Tuning a minibinder against a YraN family protein

The target is a YraN family protein from Actinomycetaceae.

Target sequence: MTATDERIDWRGTLGRAGEDCASRVVQECGYEVLARNWRNGTRGEIDLIARSSTRMTTFIEVKTRIGDRFGSGLEAVTHVKFTRIAQAAAAWCAANRPEAPIRFDVVSIEVSPSQAACLSRALESGHGAQWLRRNADITWCQGIQL

Starting binder: MAEGYDLEIRFRGSNAYLFFIRRRDGLKIVVELRNVPERDRTPRRILIRFVRDIERALREVREEAAEALREIEEAEDIETAKRLAVEFMERFSR

Modelled complex:
């Protein structure tokens, strides 16, 4: 009963916590977050748009999941459907006219199933992003070619 | 150089992957080098390629600056020169 409903809310909450975590990770690495969950009348959405200290704009897909670690995040890269991301990025570029090169990245956040209960409690208390930052296996794949 | 990283190099097909693993928290930053010639599929050659790619990128930025300078010097009036300078500044934001 309530567990099923909480799982639905839990997935949405987990996704948001993952995006917050990824935002913190890129900022800690010197990137400026320009936008989150950006869309401009297109069917596509970009989870994070950030700019490096060298003025490179990167469009970041964030993937958060509970599961065994395989491939150190490379598997998440191969399964990203970049068609919608590319359409949204084109719209962003048309509106913002970046002059420097652009890049597409994936941030993969993986949590061991053995830690699912701890993660659930952190999500319920509003500390999900901090918990993920400290405990999840985080891989930032930079420069994914479309 | 405050951050300490471990480096792992992995190969898959004709591509190489550099995993920079931050020691303080285990964050993995992965860079892909595509279409590596077979003779270069060794860790030493990949490191050389990685540094060369960075050098090339830095040279390209310098060339863009040189081009902007030429355009400003050749501008026919001050308003055009100002516009070009502002465009260049906004491109590099510092």
């Amino acid at each position: 009963m309530t567990a099923t409903d909480e799982r639905i809310d839990w997935r949405g909450t987990l996704g948001r916590a993952g995006e917050d975590c990824a935002s913190r990770v890129v900022q800690e690495c010197g990137y400026e977050v320009l936008a989150r969950n950006w869309r401009n009348g297109t069917r596509g959405e970009i989870d994070l748009i950030a700019r490096s200290s060298t003025r490179m704009t990167t469009f970041i897909e964030v993937k958060t999941r509970i599961g065994d670690r395989f491939g150190s995040g490379l598997e998440a890269v191969t399964h990203v459907k970049f068609t919608r991301i590319a359409q949204a990025a084109a719209a962003w570029c048309a509106a913002n006219r970046p002059e420097a090169p652009i890049r597409f990245d994936v941030v993969s956040i993986e949590v061991s199933p053995s830690q699912a209960a701890c993660l659930s409690r952190a999500l319920e208390s509003g500390h999900g992003a901090q918990w993920l930052r400290r405990n999840a296996d985080i891989t930032w794949c930079q420069g994914i070619q479309l | 150089m405050a951050e300490g990283y471990d480096l792992e190099i992995r190969f898959r097909g004709s591509n190489a992957y550099l995993f920079f693993i931050r020691r303080r928290d285990g964050l993995k930053i992965v860079v892909e080098l595509r279409n590596v010639p077979e003779r270069d599929r060794t860790p030493r050659r990949i490191l050389i390629r990685f540094v060369r790619d960075i050098e090339r990128a830095l040279r390209e930025v310098r060339e863009e600056a040189a081009e902007a300078l030429r355009e400003i010097e050749e501008a026919e009036d001050i308003e055009t020169a100002k516009r070009l300078a502002v465009e260049f500044m906004e491109r590099f934001s510092r």

None of these binders has been made or tested; all structures and binding effects are predictions.

How does Y17W/F19V rate as a change to binding? On the binder's second strand, Y17 and F19 both rest against target L74, and F19 also meets target S72; E90, in the third helix, grazes target R55 and is replaced too, by E90Y. Neutral, most likely, so the starting binder remains the template for the next mutant. W17 keeps the L74 contact, V19 loses touch and Y90 only brushes target E99. Binder V30 now reaches L74, perhaps compensating for the lost ring.

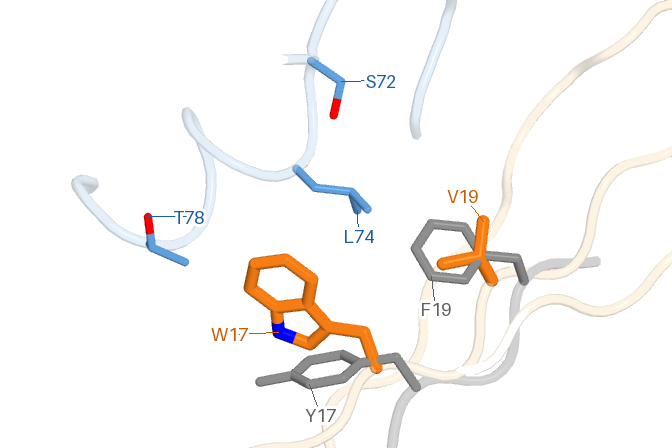
Y17W and F19V by target S72, L74 and T78, with old side chains gray, new ones orange and target residues blue. Here and below, any dashes link polar atoms that lie close in one sampled model; the discussion ignores those that don't recur across predictions.

After I48K, in the first helix at a position with no stable target contact, does the binder hold more or less avidly? Apparently neither; predicted binding is unchanged. K48 also stays off the target, which probably explains the tolerance, although binder R91 loses its backbone hydrogen bond to target R55.

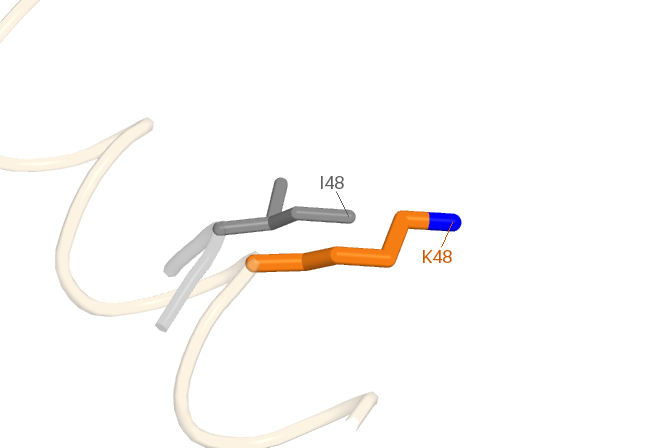
I48K, with no target residue near enough to draw.

Would R91Q, replacing the third-helix arginine that makes that bond and lies against target E99, hurt binding? No, likely no real effect. Q91 hardly reaches E99, but binder R94 now forms a backbone hydrogen bond to R55, suggesting that the binder's tail has interchangeable ways to sit here.

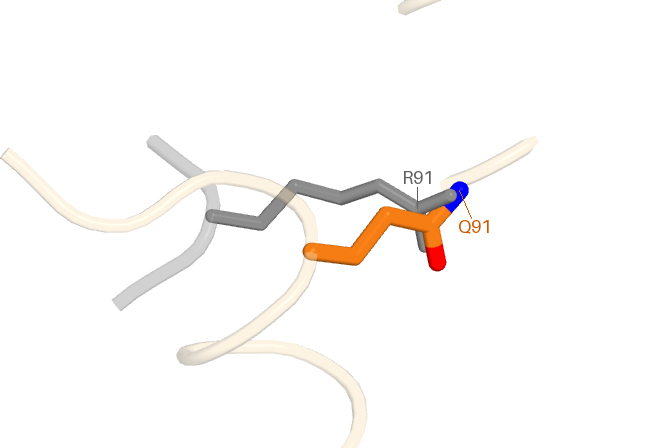
R91Q, with the old binder laid onto the new pose and no target residue near enough to draw.

Does R10E/K28T/R34N strengthen or weaken the complex? First-strand R10 skims target S72, and loop residue R34 hydrogen-bonds to target Q145. Third-strand K28 salt-bridges target D137, lies against T139 and pairs its backbone with I138 and W140. The mutant is predicted to weaken it, and no reliable binding arrangement emerges. Removing three positive side chains, including D137's partner, may be the cause, but the replacements cannot be judged separately.

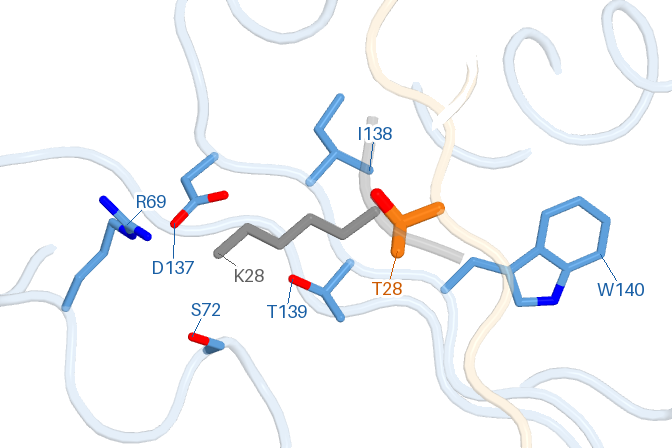
K28T, laid onto the earlier design's pose, near target D137, I138, T139 and W140.

How does R24H/K28L/R34D rate, given that loop residue R24 sits near the like-charged target R133, while K28 and R34 hold the target's strand and Q145? Harmful, most likely. The model cannot place this mutant with confidence. Any relief of repulsion at R133 seems outweighed, possibly because leucine cannot form a salt bridge and aspartate lacks arginine's reach.

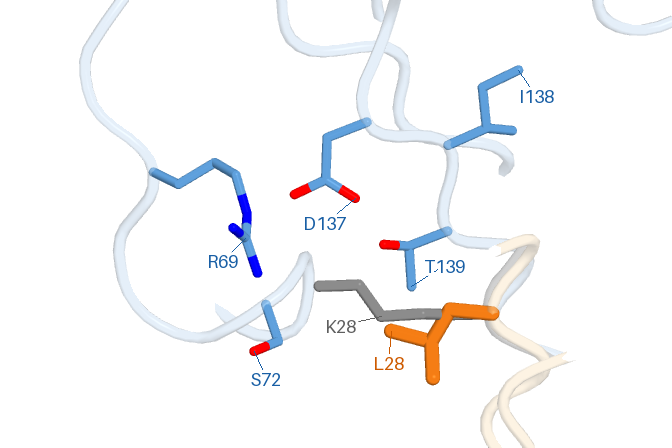
K28L, laid onto the earlier design's pose, near target D137, I138 and T139.

After R10P/Y17N, which replaces a faint contact with target S72 and the ring against target L74, is binding more or less avid? Less avid, the prediction suggests, again without a dependable pose. Proline lacks a backbone NH and may disrupt the binder's first strand, though a contribution from N17 cannot be excluded.

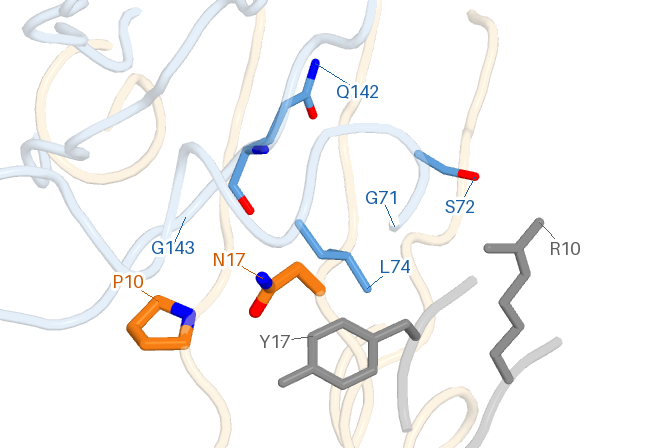
R10P and Y17N, laid onto the earlier design's pose, near target S72, L74 and Q142.

Would R34K/S93L hurt, when R34 hydrogen-bonds to target Q145 and S93, in the tail, just grazes target R55? No, little effect is expected. K34 still lies against Q145 without the hydrogen bond, and L93 makes no lasting contact. A long, positive side chain seems sufficient at 34.

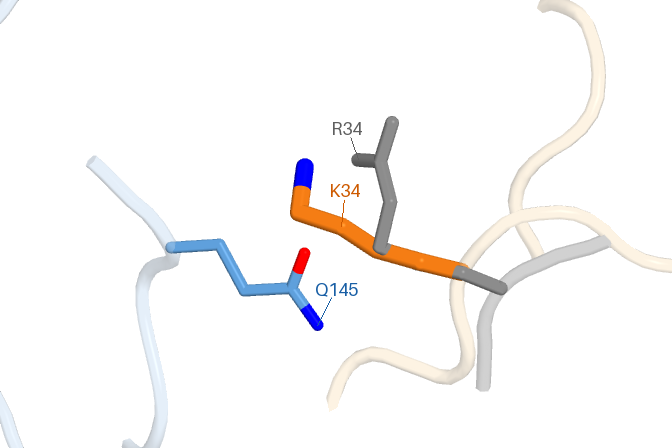
R34K beside target Q145.

Does F19A/R34K/E90R strengthen or weaken the complex, altering the contacts with target S72 and L74, Q145 and, faintly, R55? Neither, by prediction. K34 stays against Q145, while A19 and R90 are out of contact. Binder R10 now meets L74, so a neighbor may again be covering for the missing phenylalanine.

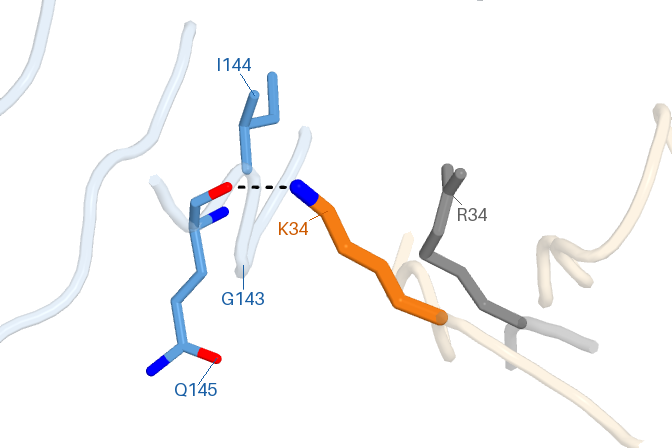
R34K near target G143, I144 and Q145.

How does V30I rate? Third-strand V30 pairs its backbone with target W140 and Q142, and its side chain touches C141. Beneficial, most likely, and this mutant becomes the template. I30 keeps those contacts and adds target G73 and T139. Its extra carbon probably fills space beside the paired strands while retaining the beta branching that suits a sheet. Elsewhere, binder A57 and V61 settle against target T54 and R55, although binder E64 nears the like-charged target E99.

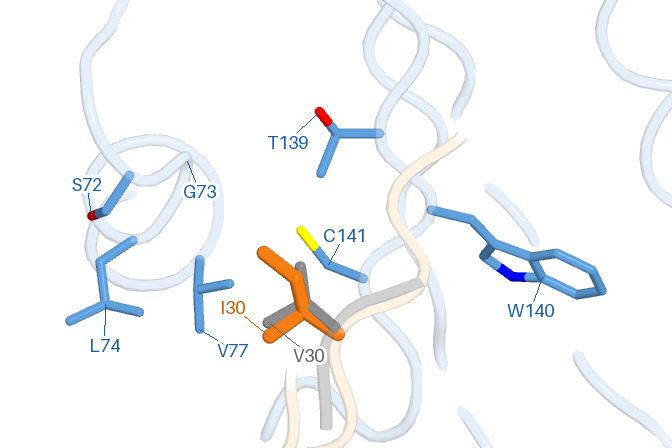
V30I among target G73, L74, T139, W140 and C141.

After I30L/S93Y/R94Y, does the binder hold more or less avidly? Besides I30's new contacts, the template has a backbone hydrogen bond from S93 to target R51, and R94 brushes target R51, R55 and N96 through P98. Less avidly, it seems from the model. L30 keeps the backbone pairing and C141 but loses G73 and T139, and both tyrosines merely skim R55. The A57 and V61 contacts vanish too. Leucine's different branching may fit poorly, though the tail replacements could share the blame.

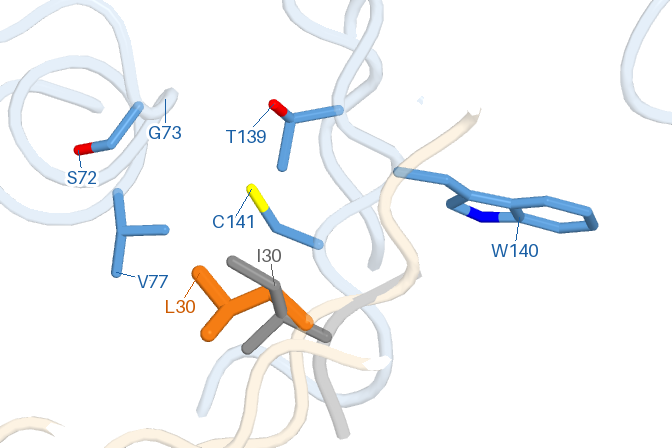
I30L among target G73, T139, W140 and C141.

Would L58N/R94L hurt, with loop residue L58 resting on target T54 and R94 only loosely engaged? No, it is predicted to help greatly, giving a new template. The binder shifts: N58 hydrogen-bonds to T54, binder F92 comes against T54, and L94 has no stable contact. The A57 and V61 contacts go, as does the E64 repulsion. An amide plausibly suits this polar loop better than leucine, and losing an arginine near target arginines may also help.

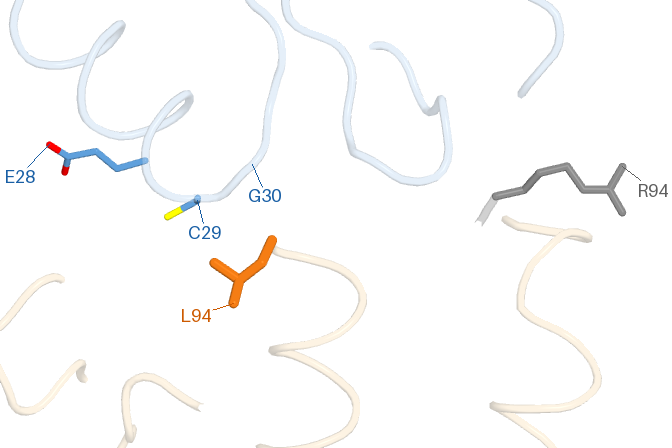
R94L, with the old binder laid onto the new pose, near target E28, C29 and G30.

Does F19I/V31R/I54V strengthen or weaken the complex? F19 touches target L74, third-strand V31 grazes target Q142, and first-helix I54 is off the interface. It is predicted to strengthen it, and this mutant is carried forward as the template. R31 lies along Q142 and hydrogen-bonds to it, despite the nearby positive charge of target R103. I19 and V54 make no lasting contact, while binder I30 now reaches L74. The long polar arginine is a plausible source of the gain, but it is not tested alone.

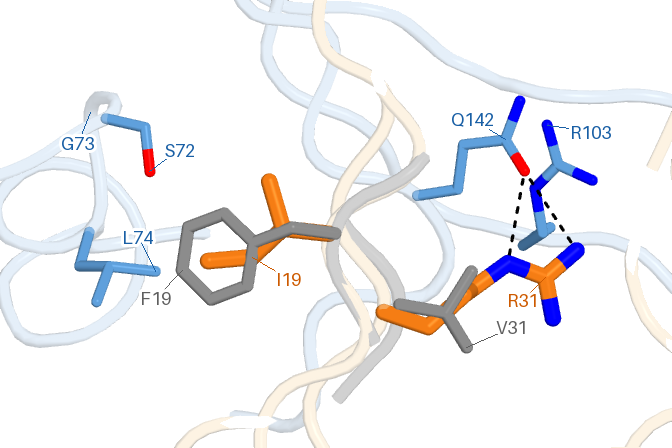
V31R and F19I near target S72, L74, R103 and Q142.

How does I29T/R34Q/N58M rate? Third-strand I29 lies against target W140 and Q142, R34 meets target Q145, and N58 hydrogen-bonds to target T54 and touches M56. Very harmful, most likely, with no trustworthy pose. Threonine offers the tryptophan less nonpolar surface, glutamine drops the charge at 34, and methionine cannot reproduce the amide's bonds. Any of these could contribute.

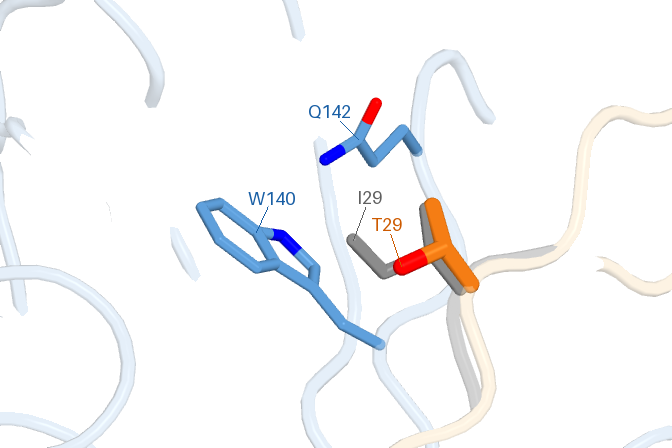
I29T beside target W140 and Q142.

After K28M/I30M/E60D, is binding more or less avid? K28 and I30 pair with the target strand from I138 to Q142 and cover T139, with I30 also touching L74 and C141; loop residue E60 skims target T54. Far less avid, by prediction, and the binder sits differently. M28 now pairs with Q142 and M30 with W140, while D60 is out of contact. The strand has changed register, perhaps because flexible methionines do not preserve the original side-chain fit.

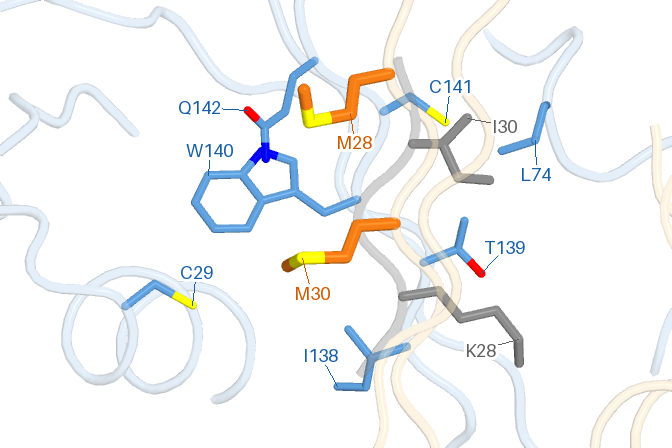
I30M and K28M near target L74 and I138 through Q142.

Would Y17K, removing the ring against target L74, hurt? No, likely no real effect, and the template stands. K17 does not engage the target, and binder R12 loses its L74 contact too. This patch appears forgiving, possibly because I30 also covers L74.

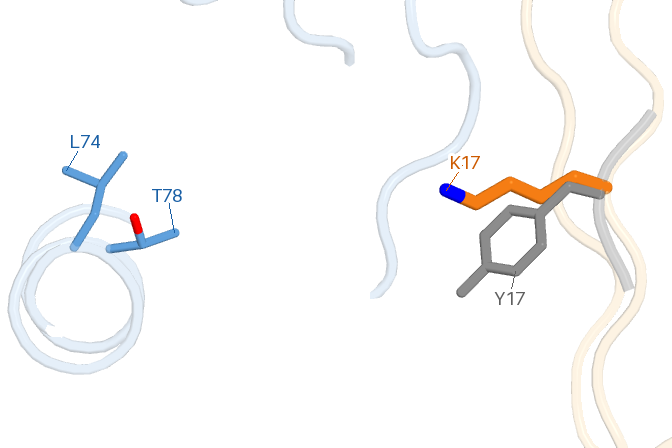
Y17K near target L74 and T78.

Does I19K/A57L/V61A strengthen or weaken the complex? I19 has no stable target contact, first-helix A57 brushes target M56 and P101, and loop residue V61 rests on target T54. It is predicted to weaken it. L57 gains contact with P101, but K19 and A61 are off the target. Binder N58 still touches T54 but loses a hydrogen bond to it, R31 loses its bond to target Q142, and R12 leaves target L74. The bulkier leucine and smaller alanine may unsettle the loop carrying N58.

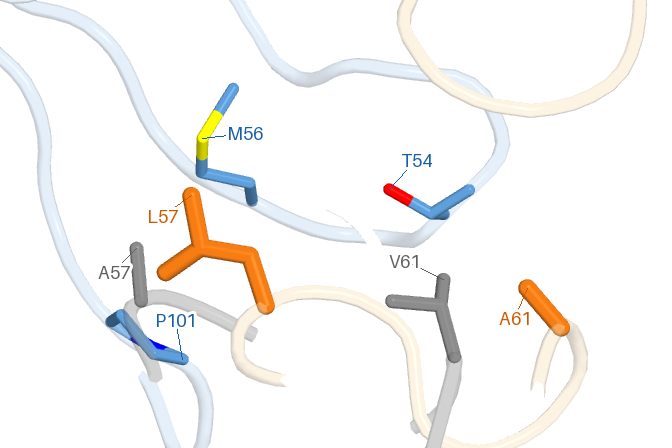
A57L and V61A near target T54, M56 and P101.

The best design carries F19I/V30I/V31R/I54V/L58N/R94L and is predicted to bind far better than the starting binder, with a confidently modelled interface.

Final binder: MAEGYDLEIRFRGSNAYLIFIRRRDGLKIIRELRNVPERDRTPRRILIRFVRDVERANREVREEAAEALREIEEAEDIETAKRLAVEFMERFSL

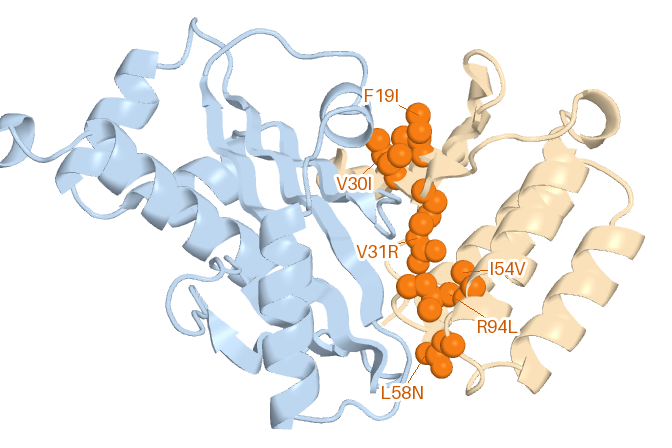
The final complex, with the target pale blue, the binder pale orange and side chains that differ from the start as orange spheres.

The predictions favor a binder whose third strand pairs with target I138 through Q142, through the backbones of binder residues 28 and 30. Isoleucine at 30, against target L74, T139 and C141, is the one gain shown by a single replacement. Nonpolar L27 and I29 cover target V25, I138 and W140, and D25 salt-bridges target R133. Combined replacements also point to arginine at 31 for target Q142, a long positive side chain at 34 for Q145, and asparagine at 58 with valine at 61 for T54. Aromatic rings at 17 and 19 seem individually dispensable, and 48, 90 and 91 tolerate the changes tried.

The predictions discourage replacing K28, putting leucine or methionine at 30, using an uncharged or acidic side chain at 34, placing proline in the first strand and disturbing the surroundings of N58. Each warning comes from mutants with several replacements, so none is proven for one position alone.